The target is GAR1 from Halobacteriales, a subunit of the H/ACA ribonucleoprotein complex. Its binding site is a β-sheet surface with adjoining loops, where hydrophobic side chains lie among charged ones.

Target sequence: MKRAGDVVRSAQGLAIVRCPDDDHPDIGAEVVDERLTDVGRVVDVFGPVSKPYLAVTPDDATPAELLGAKLYVR

Starting minibinder, 81 residues: SLEDLLRRVREKVERRGVSDPVEVYTQQIDGGDPEEIKRRVRELLRELVGRDFEINLEIFEIPLEDGPLGFILIKLIRRPR

Predicted complex (target, then binder):
């Protein structure tokens, strides 16, 4: 599975994820954690082209609980 | 830029059938007074989307090697009928 990035902060109930390179997931992509548990869905892609950020809406967890988590694209 | 953000919102809203009850837009900002930026953005968005949406805003920073980058996150929530 492809790495989506690391959760670096939260905003408005969303997890903000830093991508490691320019090969980011599309809006609508589902993301999982290292245990392959569903985390949520990408709702926006923003920031620098080379290492963009993702806004991810969580399915169940609060965004604070996701801080530091490594996320992957299903 | 703020102009890029407003263009993105306008294009999405003008698309027939904005389908999701919640829309999210995030944009890099250059700085300035967060409260003034939020007030200005809310004013412009209210004019653009009308009263059918609740407008939630948050400004946040992400630290980088060359200093923090500022962003505004906009959450448009369609009001129930």
């Amino acid at each position: 599975m492809k790495r989506a990035g690391d959760v670096v902060r939260s905003a408005q109930g969303l997890a903000i994820v830093r991508c490691p390179d320019d090969d980011h997931p599309d809006i609508g992509a589902e993301v999982v954690d290292e245990r392959l548990t569903d985390v949520g869905r990408v709702v926006d892609v923003f920031g620098p082209v080379s290492k963009p950020y993702l806004a991810v809406t969580p399915d169940d967890a609060t965004p604070a609980e996701l801080l530091g988590a490594k996320l992957y694209v299903r | 830029s703020l102009e890029d953000l407003l263009r993105r919102v306008r294009e999405k809203v003008e698309r027939r059938g904005v389908s999701d009850p919640v829309e999210v837009y995030t944009q890099q900002i250059d700085g300035g007074d967060p409260e003034e930026i939020k007030r200005r953005v809310r004013e412009l968005l209210r004019e653009l989307v009308g009263r059918d949406f609740e407008i939630n805003l948050e400004i946040f920073e992400i630290p980088l090697e060359d200093g923090p980058l500022g962003f505004i996150l906009i959450k448009l929530i369609r009001r129930p009928r």

The binder's three strands cover target Leu14, Ile16, Phe46 and Tyr53, with target Arg9, Gln12, Arg18 and Asp44 nearby. Below, residues belong to the binder unless labelled as the target's. All structures and outcomes are computed rather than measured, and real binding may differ.

## Design 1: K75T

K75T shortens Lys75, which hydrogen-bonds from strand 3 to the backbone of target Gln12. Compared with the start, it is predicted to reduce affinity sharply. No reliable binding arrangement emerges, perhaps because threonine cannot reach that backbone.

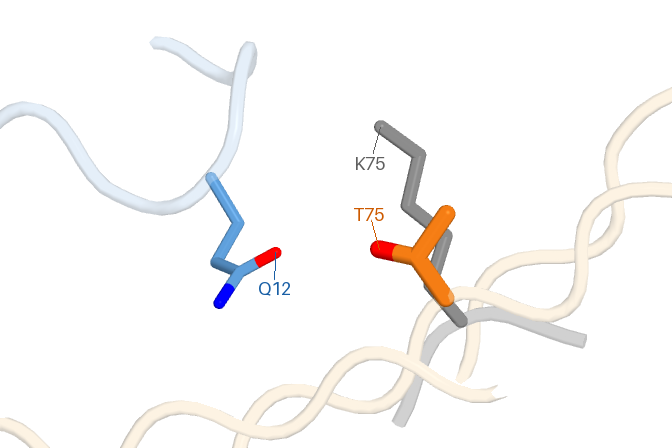
K75T beside target Gln12, with the old side chain gray, the new one orange and target residues blue. Each close-up shows one of several predicted models, with close polar atoms joined by dashes; only those that persist from model to model count as bonds in the text.

## Design 2: Y25F and E61D

Tyr25 in strand 1 grazes target Asp44, while Glu61 in strand 2 makes a backbone hydrogen bond to target Arg9. Together, Y25F and E61D boost predicted affinity, and this becomes the working design. Phe25 and Asp61 contact the target only marginally, Leu69 gains target Pro48, and Phe71 leaves target Tyr53. These contacts do not clearly explain the gain, and neither mutation can be credited alone.

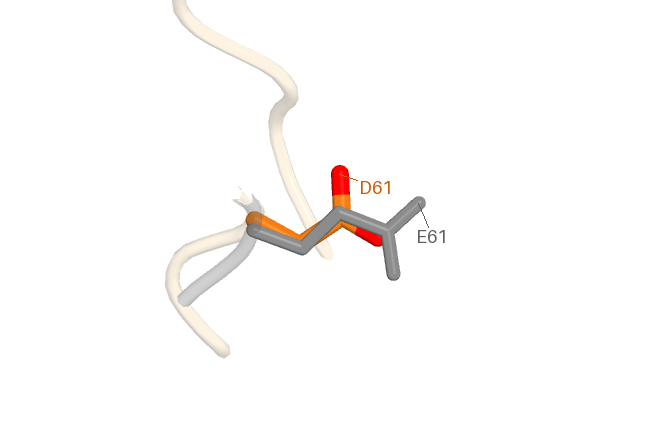
E61D, with no target residue close enough to draw.

## Design 3: E65L

E65L replaces a loop glutamate that brushes target Lys51. The variant is modelled to associate less readily than the working design. Leu65 only skims target Arg18 and Tyr53, and Leu69 loses target Pro48. An acid probably suits this basic neighborhood better.

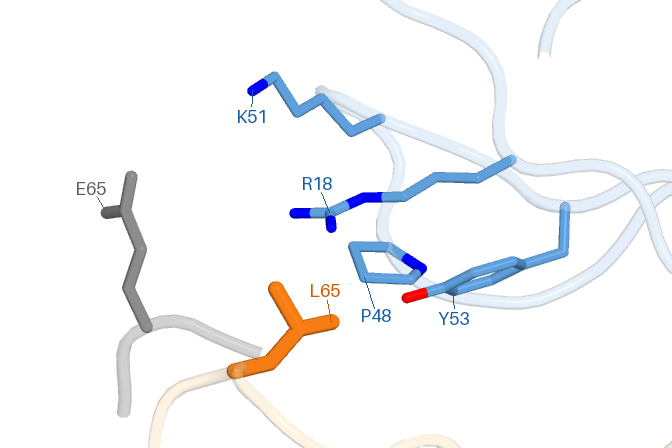
E65L with target Arg18, Pro48, Lys51 and Tyr53.

## Design 4: F71Y and K75R

F71Y and K75R alter strand 3, where Phe71 rests on target Phe46 and Gly47, and Lys75 bonds to target Gln12. The prediction is a loss of affinity. Arg75 keeps that bond and Tyr71 hydrogen-bonds to target Asp44, but the binder shifts, and Thr26 loses its backbone bond to the same aspartate. The hydroxyl may disturb strand 1, though either mutation could be responsible.

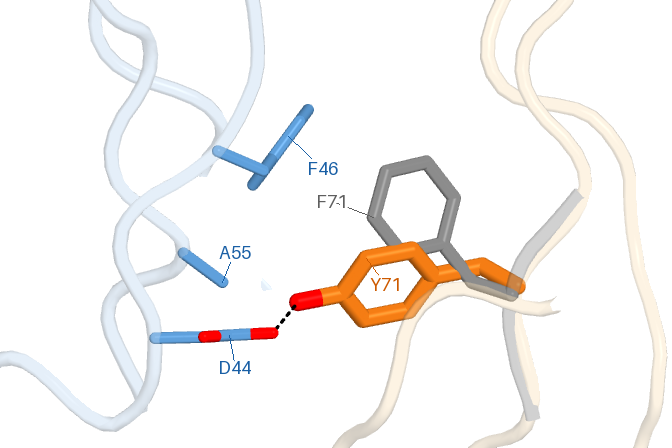
F71Y with target Asp44, Phe46 and Ala55, the old binder superposed on the new pose.

## Design 5: I62W

I62W enlarges Ile62, which lies in strand 2 against target Tyr53. It is expected to weaken the complex greatly. The binder can no longer be placed with confidence, suggesting that the indole is too bulky here.

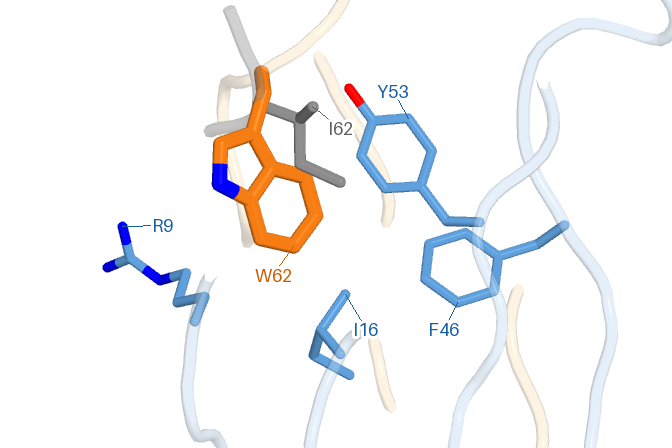
I62W with target Arg9, Ile16, Phe46 and Tyr53.

## Design 6: K75Q

K75Q substitutes a neutral amide for the lysine bonded to the backbone of target Gln12. In short, predicted binding is worse. Gln75 retains the bond and adds packing there, while Leu69 loses target Pro48. Lysine's charge or reach may matter beyond the bond itself.

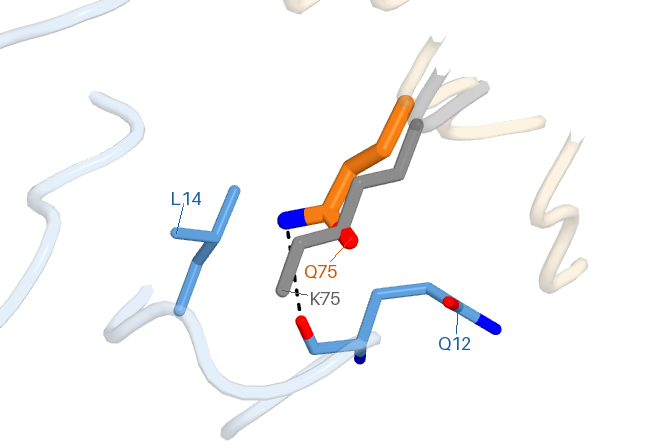
K75Q with target Gln12 and Leu14.

## Design 7: T26R and E58W

Thr26 in strand 1 hydrogen-bonds to target Asp44 through backbone and side chain and touches target Phe46. Glu58 in strand 2 forms a salt bridge with target Arg9 and contacts target Ala11 and Gln12. T26R with E58W is predicted to reduce affinity severely. No dependable pose results, and either larger side chain could disrupt these close polar contacts.

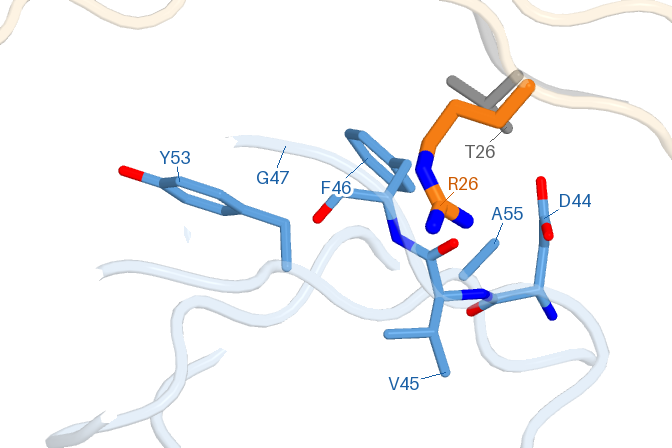
T26R superposed on the earlier pose, with target Asp44, Phe46 and Tyr53.

## Design 8: T26H and K75S

T26H and K75S replace hydrogen-bond partners of target Asp44 and Gln12, respectively. The pair heavily compromises predicted affinity. The binder's placement becomes uncertain, plausibly because histidine crowds its site, serine falls short, or both.

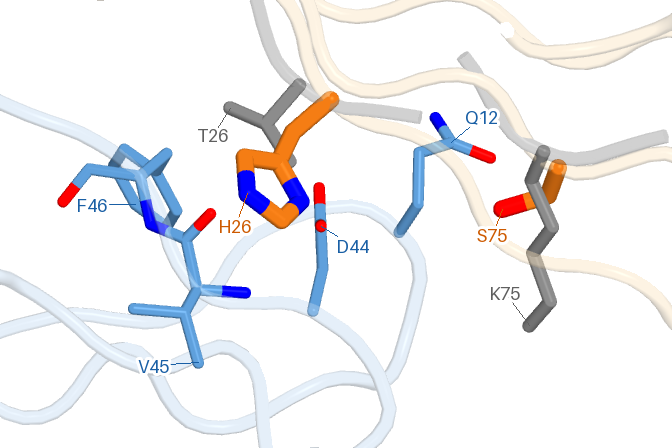
T26H and K75S superposed on the earlier pose, with target Gln12, Asp44 and Phe46.

## Design 9: I62E and L73F

Ile62 touches target Tyr53, and Leu73 in strand 3 sits against target Gln12 and Leu14. With I62E and L73F, the binder is modelled to associate far less readily. In a shifted pose, Glu62 pairs with target Arg9 in place of Glu58, and Phe73 takes target Ile16 and Phe46 from Phe60. The new residues seem to compete with existing contacts.

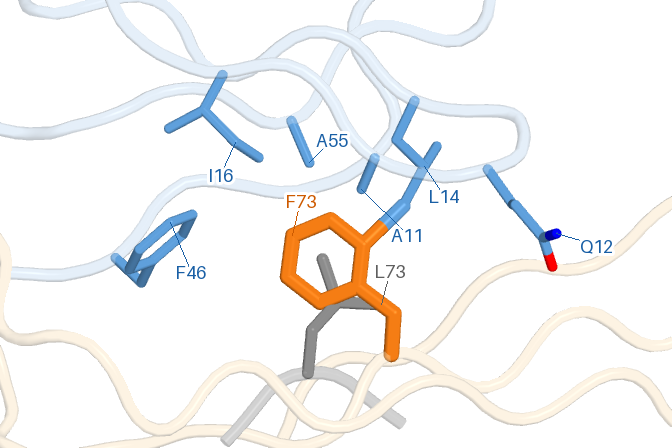
L73F with target Gln12, Leu14, Ile16 and Phe46.

## Design 10: L57I

L57I changes a strand 2 leucine that makes a backbone hydrogen bond to target Gln12. The prediction is essentially no change in binding, and the mutation is not retained. That bond fades while Asp61 gains a backbone bond to target Arg9, possibly an even trade.

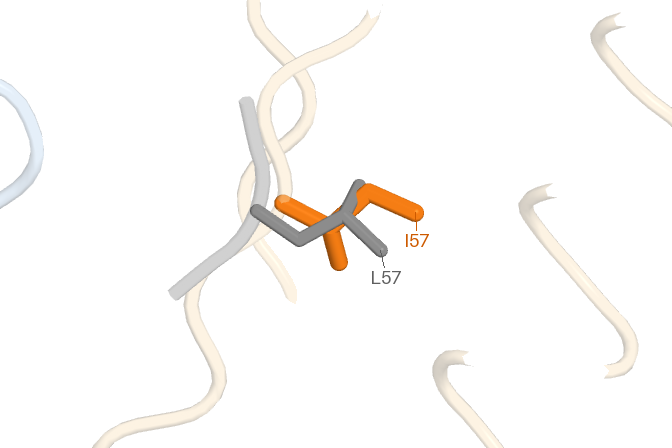
L57I, with no target residue near enough to show.

## Design 11: L64E

L64E places an acid in strand 2, where Leu64 leans on target Tyr53. It is expected to strengthen the complex greatly and enters the working design. Glu64 forms a salt bridge with target Arg18 and a hydrogen bond with target Tyr53, while Pro63 adds a backbone bond to that arginine. This network apparently outweighs the loss of the Glu58 salt bridge and the Leu57 backbone bond.

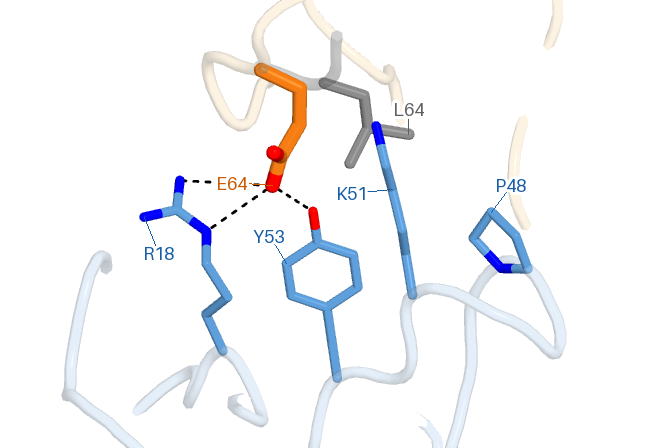
L64E with target Arg18, Pro48, Lys51 and Tyr53.

## Design 12: T26N and E64W

T26N alters the threonine bonded to target Asp44, and E64W removes the acid engaging target Arg18 and Tyr53. In brief, weaker binding is predicted. Asn26 preserves threonine's contacts, whereas Trp64 settles against target Pro48 and Lys51. Lost bonds to target Arg18 are a likely cause, although the mutations are not separated.

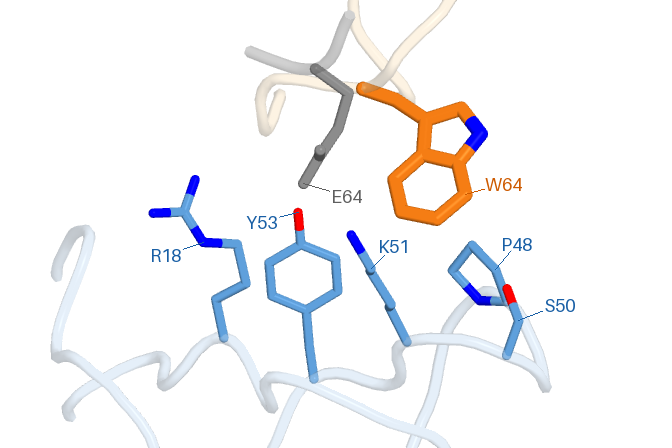
E64W with target Arg18, Pro48, Lys51 and Tyr53.

## Design 13: E58V and I62F

Glu58 touches target Ala11 and bonds to the backbone of target Gln12, while Ile62 contacts target Val8 and Tyr53. E58V with I62F is predicted to reduce affinity sharply. Val58 cannot make the bond, and although Phe62 adds target Arg9 and Ile16, Pro63 releases target Arg18. Lost polarity, added bulk or both may be responsible.

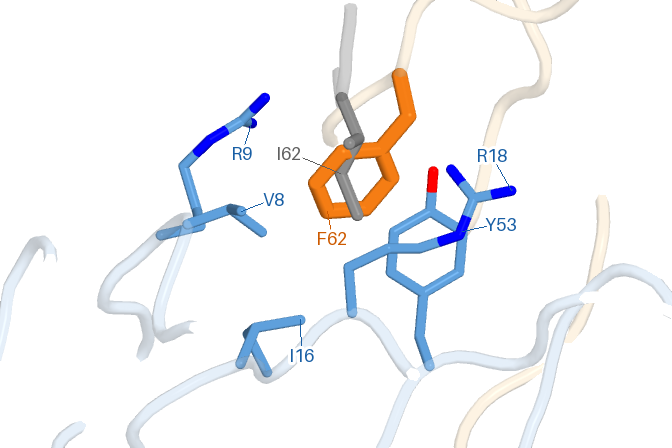
I62F with target Val8, Arg9, Ile16, Arg18 and Tyr53.

## Design 14: D20K

D20K reverses the charge of a loop residue with no persistent target contact. The mutation greatly boosts predicted affinity and is carried forward. Lys20 only grazes target Ile27, but Arg16 in helix 1 now lies against that isoleucine and replaces Arg8 as the salt-bridge partner of target Asp44. The benefit seems indirect, perhaps because removing a nearby acid frees Arg16.

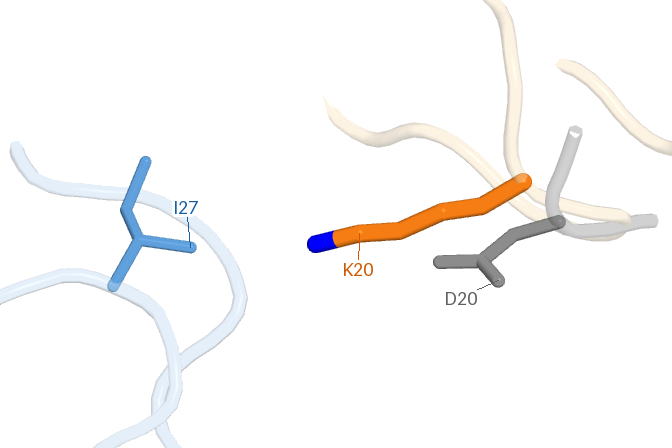
D20K with target Ile27.

## Design 15: D66E

D66E lengthens a loop aspartate that makes no lasting target contact. The variant is modelled to associate far less readily than the working design. Glu66 also stays unengaged, while Arg16 loses its contacts and Arg8 returns to target Asp44. Local contacts do not explain this distant effect.

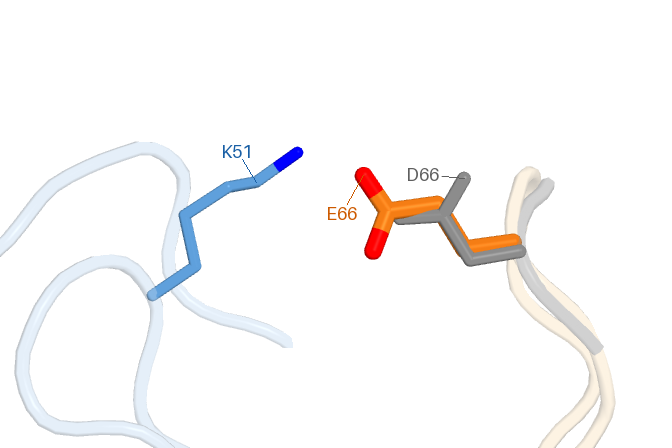
D66E with target Lys51.

## Design 16: R16F and L57H

R16F replaces the helix arginine contacting target Ile27 and Asp44, and L57H changes a leucine that skims target Gln12. The prediction is a large loss of affinity. His57 remains peripheral, and Phe16 keeps the packing but cannot form the salt bridge. The missing charge is the likelier cause, though His57 may contribute.

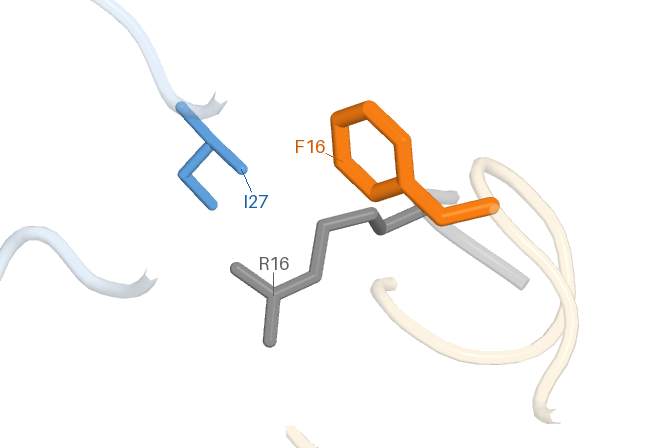
R16F with target Ile27, the old binder superposed on the new pose.

## Design 17: F60W

F60W enlarges the strand 2 ring nestled among target Arg9, Ala11, Ile16 and Phe46. It is expected to weaken the complex severely. No well-defined pose remains, suggesting that this pocket has room for phenylalanine but not tryptophan.

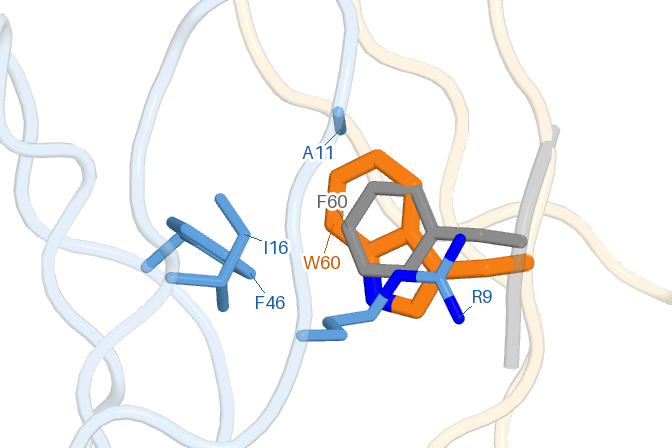
F60W with target Arg9, Ala11, Ile16 and Phe46.

## Design 18: D61G

D61G removes the side chain of Asp61, which in the working design makes a backbone hydrogen bond to target Arg9. In short, predicted binding is much worse. That bond disappears, as do the Arg16 contacts, possibly because flexible glycine loosens strand 2.

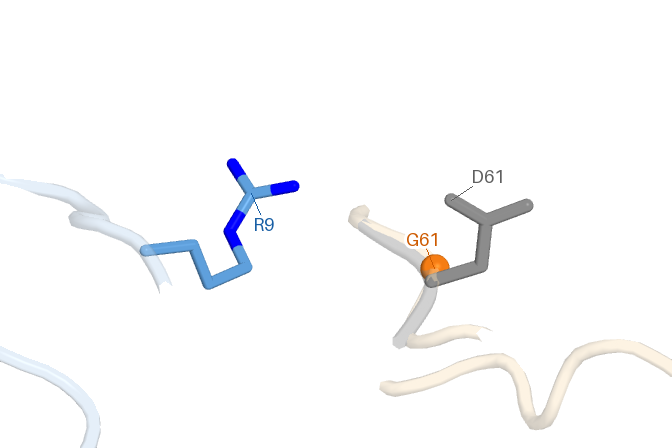
D61G with target Arg9.

## Final design and target preferences

The best design carries Y25F, E61D, L64E and D20K. It is predicted to bind far better than the start, with a confidently modelled interface.

Final sequence: SLEDLLRRVREKVERRGVSKPVEVFTQQIDGGDPEEIKRRVRELLRELVGRDFEINLEIFDIPEEDGPLGFILIKLIRRPR

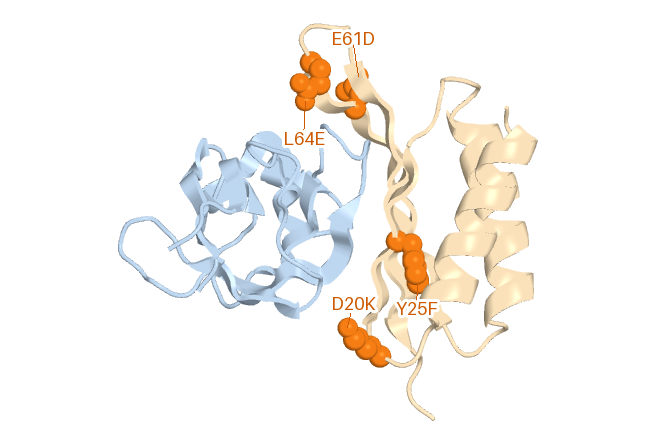
The final complex, with the target pale blue, the binder pale orange and side chains that differ from the start as orange spheres.

The predictions favor a closely fitted hydrophobic center: Phe60 and Phe71 on target Phe46, Val24 and Leu73 on target Leu14, and Ile62 and Leu69 on target Tyr53. Around it they favor complementary polar groups. Acids at positions 58 and 64 face target Arg9 and Arg18, Arg16 and a compact Thr26 engage target Asp44, and Lys75 reaches the backbone of target Gln12. Lysine is preferred to aspartate at position 20.

The predictions disfavor tryptophan at 60 or 62, shorter side chains at 75 and glycine at 61. Larger residues at 26, 58, 71 and 73 also fare poorly, though only paired mutations test them. The loop residues Glu65 and Asp66 appear best retained, despite having little direct contact with the target.